Interviewer: The target is the DRBM domain of rat double-stranded RNA-specific editase 1.

Target sequence: PSGKNPVMILNELRPGLKYDFLSESGESHAKSFVMSVVVDGQFFEGSGRNKKLAKARAAQSALATVFN

Starting minibinder: SEEIREEIRQLRRRIRTLKRILRRLKRFLRRLQRELARAGGVSPRLKRLIERSKQQIRHVKRIIRRLKRRIRELQEELAQ

Designer: Every structure and outcome here is computed by prediction rather than measured.

Interviewer: Does editing the binder's glutamate 51 to arginine weaken or strengthen its grip?

Designer: Neither, the predicted grip is essentially unchanged. This helix 2 position makes no steady contact with the target before or after, which may be why reversing its charge matters little. The starting design remains the baseline.

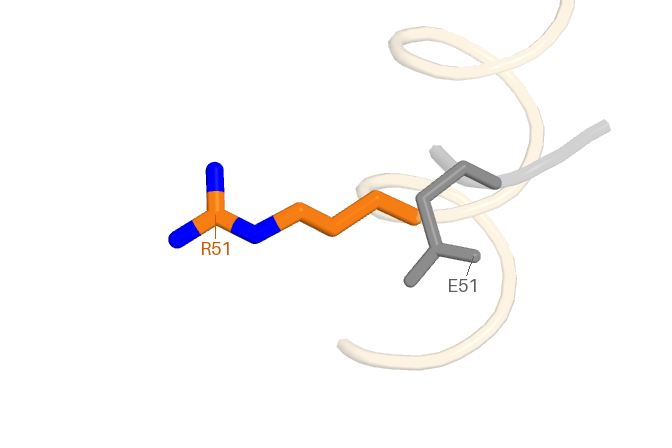
Glutamate 51 to arginine, with the old side chain gray and the new orange; target residues, blue in close-ups, are too distant to appear here. Here and below, any dashes link polar atoms that lie close in one sampled model; the text goes by what most predictions agree on, which may be fewer bonds.

Interviewer: With arginine 14 to tyrosine and arginine 24 to tryptophan, does the binder become less sticky?

Designer: Yes, slightly less sticky in the prediction, so neither edit stays. On helix 1, Tyr14 rests against the target's Leu22 and Ser23, as arginine did. Trp24 trades a salt bridge with target Asp20 for contact with target Val38. The binder's Arg20 picks up that bridge, perhaps softening the loss.

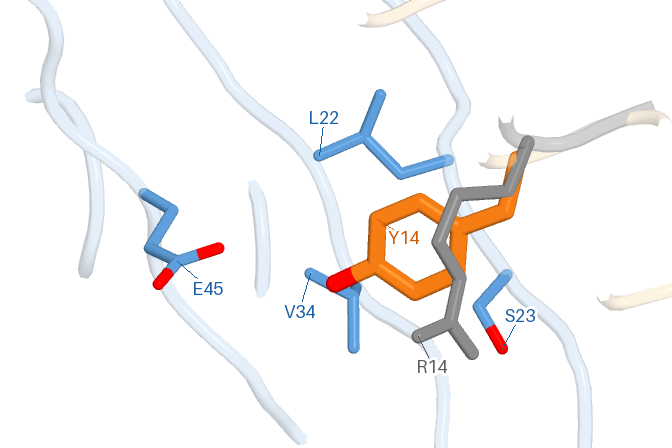
Arginine 14 to tyrosine, with target Leu22, Ser23, Val34 and Glu45.

Interviewer: Does arginine 14 to lysine leave affinity intact?

Designer: Predicted affinity actually increases, and Lys14 enters the baseline. Lysine keeps the positive charge with a smaller tip and lies against the same target residues, Leu22 and Ser23, so the contacts don't explain the gain.

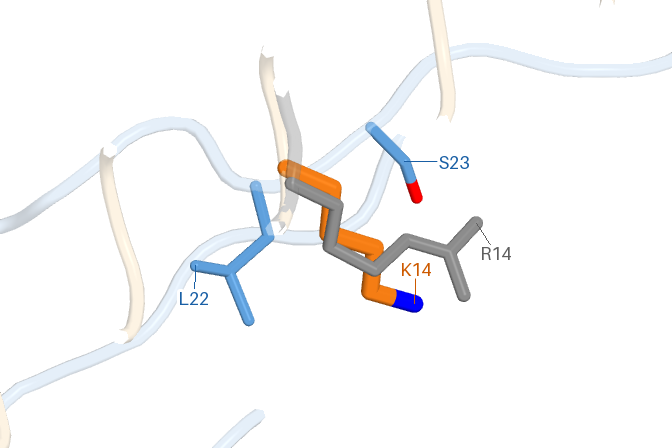
Arginine 14 to lysine, beside target Leu22 and Ser23.

Interviewer: Rate arginine 52 to asparagine with isoleucine 63 to leucine: helps, hurts, or neutral?

Designer: It hurts predicted binding, and the baseline stands. On helix 2, Asn52 still meets target Gln42, while Leu63 settles against target Phe43, which isoleucine only grazed. However, the binder's Arg45 now approaches the target's Arg14. Repulsion between those positive charges could outweigh the added packing.

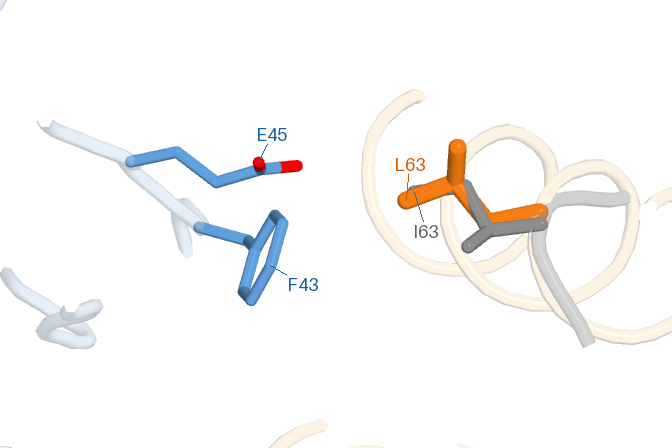
Isoleucine 63 to leucine, with target Phe43 and Glu45.

Interviewer: Is binding enhanced by lysine 14 to isoleucine, isoleucine 21 to tryptophan, phenylalanine 28 to glutamine and glutamine 56 to methionine?

Designer: No, modelled binding is greatly diminished, and all four are dropped. The binder adopts a different pose. Ile14 meets the target's Asn5, Pro6 and Ile9, and position 21 leaves target Asp20 and Phe43 for Leu13, Phe67 and Asn68. Gln28 has no stable partner, and Met56 loses glutamine's hydrogen bond to the target's Phe43 backbone. Tryptophan may be too bulky for the original site, but this step doesn't isolate it.

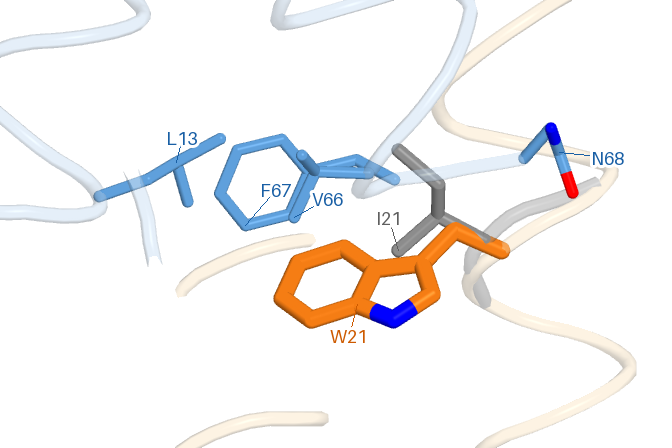
Isoleucine 21 to tryptophan, with the old binder laid onto the new pose, near target Leu13, Val66, Phe67 and Asn68.

Interviewer: Do lysine 14 to glutamate, threonine 17 to methionine, isoleucine 21 to tyrosine and isoleucine 63 to tyrosine weaken or strengthen the grip?

Designer: They weaken the predicted grip severely, so the baseline holds. The binder can't be placed reliably, leaving no new contacts to read. Its Thr17 and Ile21 had covered target Asp20, Leu22 and Phe43 between them. Larger side chains might crowd that patch, though the other edits could also contribute.

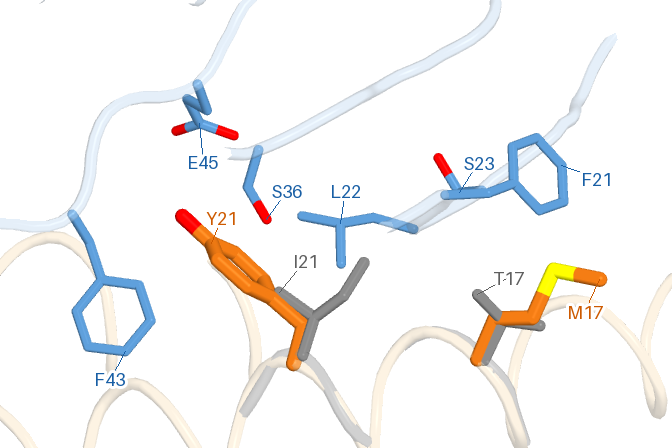
Isoleucine 21 to tyrosine and threonine 17 to methionine, with the old binder laid onto the new pose, near target Phe21, Leu22, Ser23, Ser36, Phe43 and Glu45.

Interviewer: With arginine 24 to glutamate and phenylalanine 28 to tyrosine, is the binder less sticky?

Designer: Yes, it is predicted to be far less sticky, and both edits are discarded. Tyr28 keeps phenylalanine's place on the target's Asp40 and Gly41 loop. Glu24 touches target Val38 but cannot form a salt bridge with the likewise negative Asp20. The binder's Arg20 nears the positive target Lys18, and its Thr17, Leu18 and Ile21 each lose a contact. Poorer charge matching is a plausible cause.

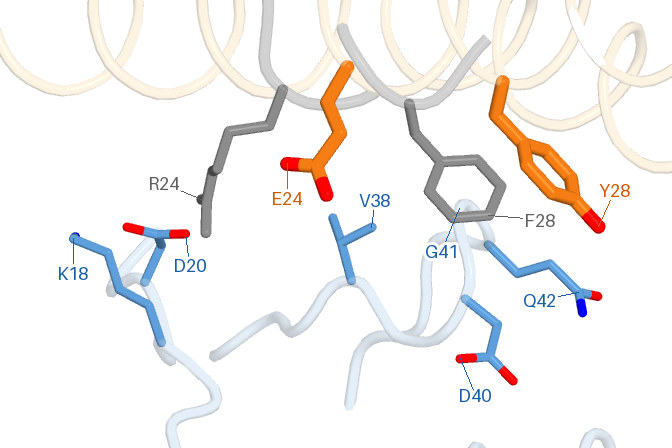
Phenylalanine 28 to tyrosine and arginine 24 to glutamate, with target Lys18, Asp20, Val38, Asp40, Gly41 and Gln42.

Interviewer: Does serine 53 to alanine leave affinity intact?

Designer: Yes, computed affinity is intact, and the baseline keeps serine. Either small side chain on helix 2 only brushes target Gly41, so the hydroxyl seems to contribute little.

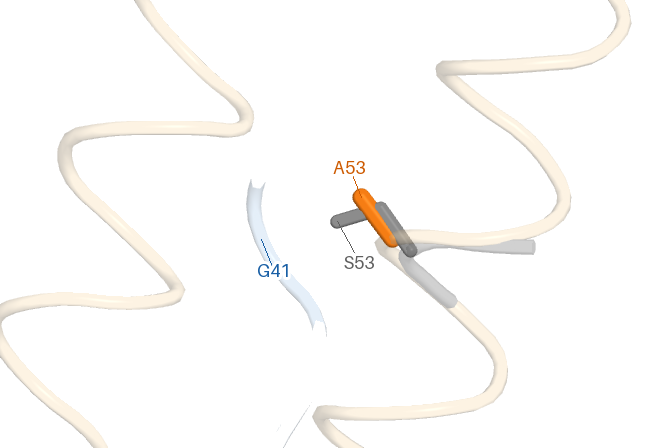
Serine 53 to alanine, near target Gly41.

Interviewer: How do you rate glutamine 10 to serine, threonine 17 to alanine, arginine 24 to glutamate and valine 42 to lysine?

Designer: They hurt predicted binding and aren't kept. Ala17 loses target Leu22 and only skims Asp20, while Glu24 gives up the salt bridge. Ser10 loses a faint contact with target Glu24, and the binder's loop position 42 has no steady partner either way. Thinner packing and the missing bridge could both matter.

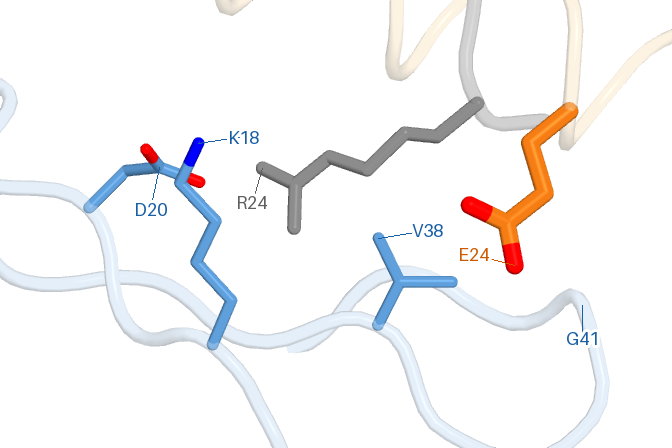
Arginine 24 to glutamate, with target Lys18, Asp20, Val38 and Gly41.

Interviewer: Is binding enhanced by glutamine 56 to serine with isoleucine 63 to leucine?

Designer: Yes, predicted binding is enhanced, and both join the baseline. Ser56 keeps the contact with target Gln42 and the hydrogen bond to the Phe43 backbone, and now both it and Leu63 nestle against Phe43. A shorter polar side chain may let helix 2 fit more snugly around that ring. Leu63 also appeared in an earlier losing pair, so the credit goes to the combination.

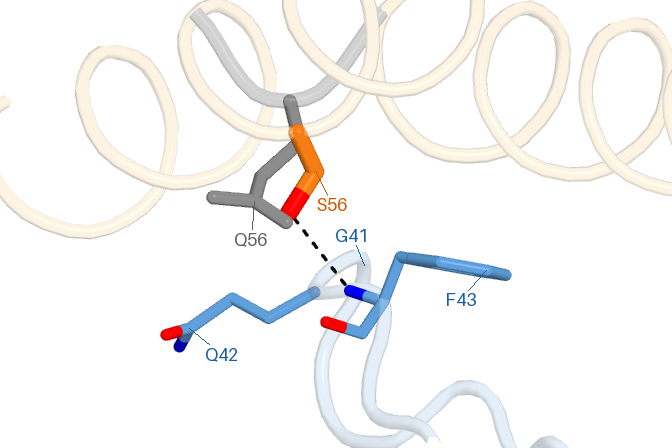
Glutamine 56 to serine, with target Gly41, Gln42 and Phe43.

Interviewer: Do arginine 24 to glutamate and histidine 59 to glutamine weaken or strengthen the grip?

Designer: Neither, the modelled grip is about the same, so the baseline stays. Gln59 lies against target Phe43 as histidine did, though the binder's Leu63 slips off it. Glu24 loses the bridge to target Asp20, but here the binder's Arg20 takes it over, which may compensate.

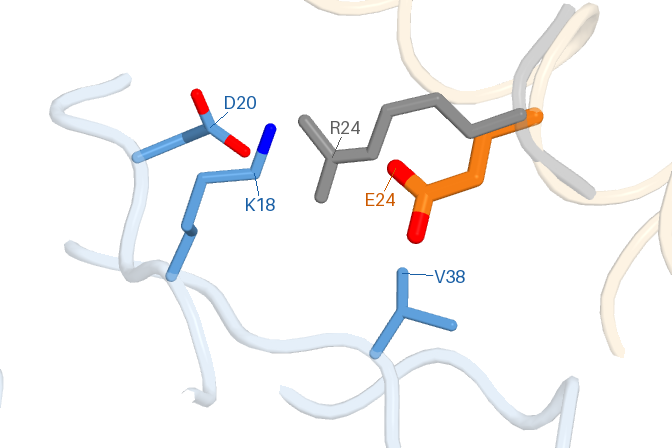
Arginine 24 to glutamate, with target Lys18, Asp20 and Val38.

Interviewer: With glutamine 10 to isoleucine, leucine 18 to isoleucine, phenylalanine 28 to arginine and arginine 52 to leucine, is the binder less sticky?

Designer: Yes, far less sticky by prediction, and none carries forward. No dependable pose emerges. In the baseline, Leu18 touches target Leu22 and Phe43, and Phe28 covers target Asp40 and Gly41. Altered branching at one or a new charge at the other might spoil the fit, but the cause is unresolved.

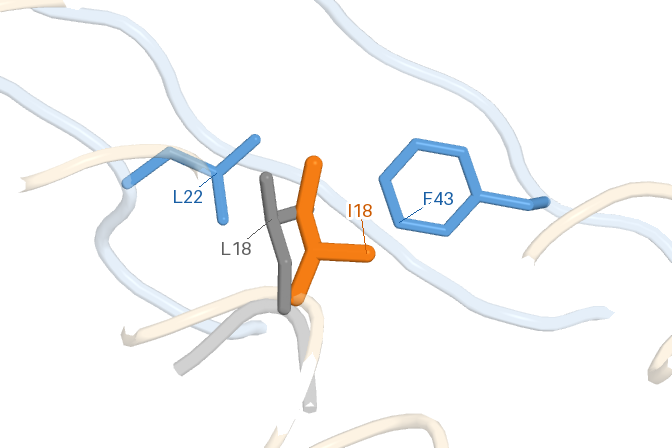
Leucine 18 to isoleucine, with target Leu22 and Phe43.

Interviewer: Do glutamine 10 to valine and lysine 14 to valine leave affinity intact?

Designer: No, expected affinity drops, and the baseline is unchanged. Val10 loses a glancing contact with target Glu24, while Val14 keeps target Leu22 and adds Ser23. That hardly explains the drop. Valine branches near the backbone and generally suits helices poorly, which might unsettle helix 1.

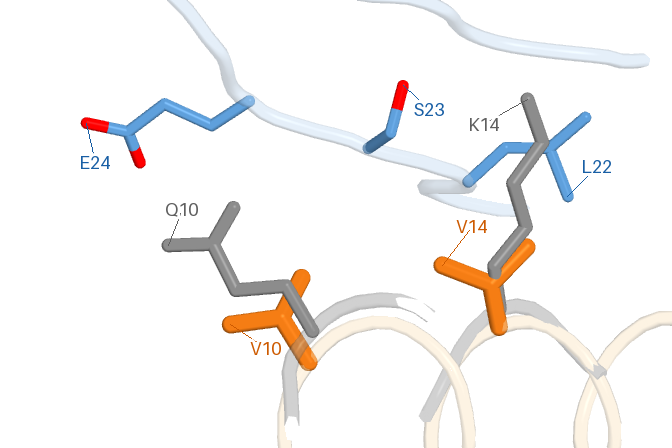
Lysine 14 to valine and glutamine 10 to valine, with target Leu22, Ser23 and Glu24.

Interviewer: Rate leucine 25 to asparagine with valine 60 to leucine: helps, hurts, or neutral?

Designer: It hurts predicted binding badly, so both are set aside. Asn25 gains a hydrogen bond to the target's Gly41 backbone but loses leucine's hydrophobic contact with target Val38. Leu60 stays on target Phe43, while the binder's Ser56 and Leu63 stop packing there. New hydrogen bonds apparently don't repay the lost packing.

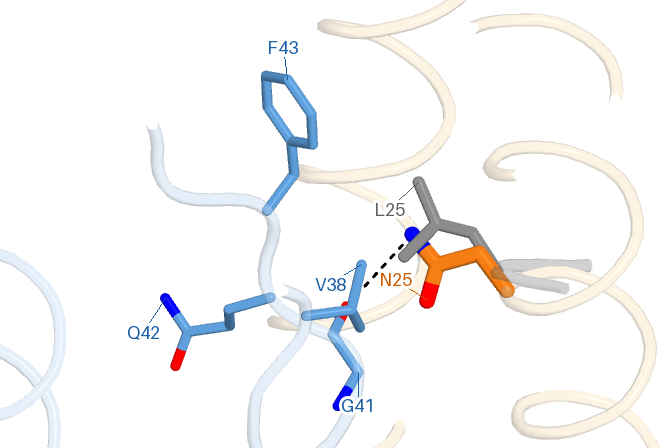
Leucine 25 to asparagine, with target Val38, Gly41, Gln42 and Phe43.

Interviewer: Is binding enhanced by arginine 24 to glutamate with serine 56 to glutamate?

Designer: No, computed binding is sharply diminished, and the baseline holds. Glu56 keeps the backbone hydrogen bond to target Phe43, but neither it nor Leu63 packs against that residue. The binder's Arg20 again replaces Arg24 in bridging to target Asp20. Since that swap was tolerated alongside Gln59, suspicion falls on the longer, charged Glu56.

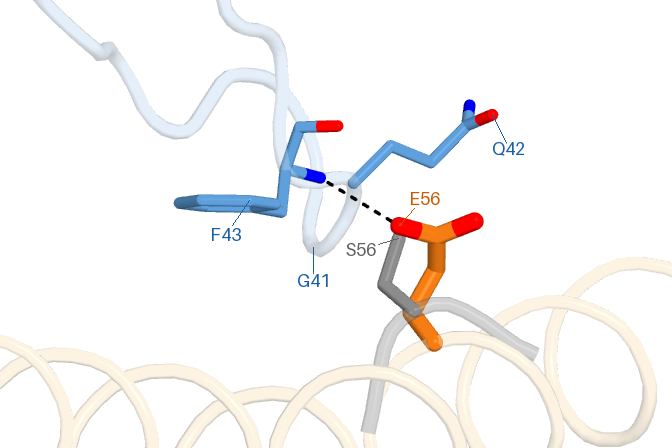
Serine 56 to glutamate, with target Gly41, Gln42 and Phe43.

Interviewer: Do valine 42 to lysine, arginine 52 to asparagine, serine 53 to alanine and leucine 67 to alanine weaken or strengthen the grip?

Designer: They strengthen the predicted grip, and all four enter the baseline. The contacts don't show why. Asn52 still meets target Gln42, Ala53 still grazes target Gly41, and binder positions 42 and 67 have no steady partner before or after. Three of these edits appeared in neutral or losing steps, so none can be singled out.

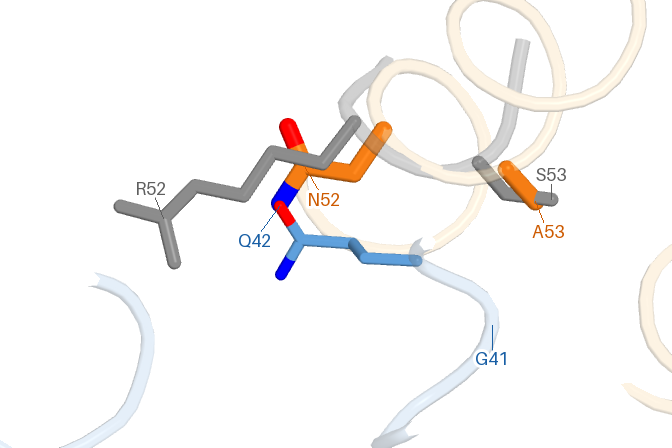
Arginine 52 to asparagine and serine 53 to alanine, with target Gly41 and Gln42.

Interviewer: With arginine 24 to glutamate, serine 56 to glutamine, lysine 61 to glutamine and glutamate 76 to alanine, is the binder less sticky?

Designer: Yes, less sticky as modelled, so these aren't adopted. Glu24 forfeits the bridge to target Asp20. Gln56 keeps its hydrogen bond but loses serine's packing against target Gln42 and Phe43. Binder positions 61 and 76 make no lasting target contact, so the first two edits are likelier causes.

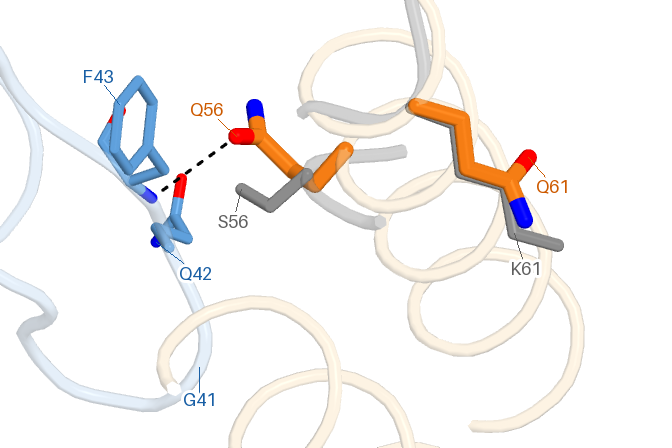
Serine 56 to glutamine and lysine 61 to glutamine, with target Gly41, Gln42 and Phe43.

Interviewer: Which design comes out best overall?

Designer: The baseline carrying Lys14, Lys42, Asn52, Ala53, Ser56, Leu63 and Ala67. It is predicted to bind far better than the start, with a confidently modelled interface.

Final sequence: SEEIREEIRQLRRKIRTLKRILRRLKRFLRRLQRELARAGGKSPRLKRLIENAKQSIRHVKRLIRRAKRRIRELQEELAQ

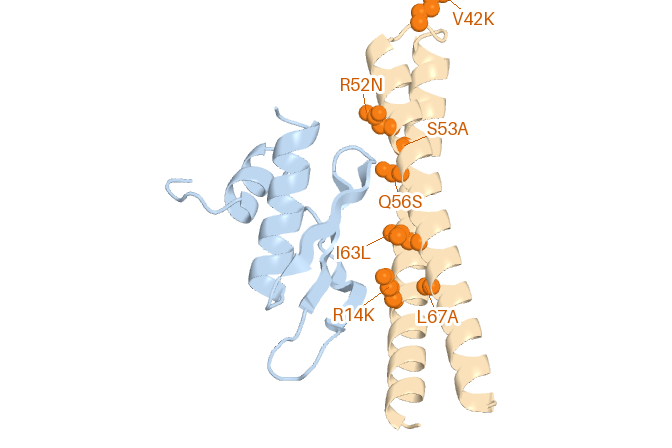
The final complex, with the target pale blue, the binder pale orange and side chains that differ from the start as orange spheres.

Interviewer: What does this target want from a binder?

Designer: The predictions favor two helices packed closely across its strands and adjoining loop. On helix 1, they favor lysine at 14, with Thr17 and Leu18, against target Leu22. Hydrophobic Ile21 and Leu25 cover target Phe43 and Val38 respectively, and aromatic Phe28 lies over target Asp40 and Gly41. Target Asp20 appears to prefer a positive partner, usually Arg24, though Arg20 can sometimes stand in.

On helix 2, they favor a small polar residue at 56 that hydrogen bonds to the target's Phe43 backbone, with His59, Val60 and Leu63 gathered around Phe43 and Asn52 against target Gln42.

They disfavor large aromatics at binder position 21, polar replacements at 25, glutamine or arginine at 28, valines at 10 and 14, longer side chains at 56 and, usually, glutamate at 24. Those warnings all come from combined edits, so each is less certain than the preference for lysine over arginine at 14, which emerges from a single edit.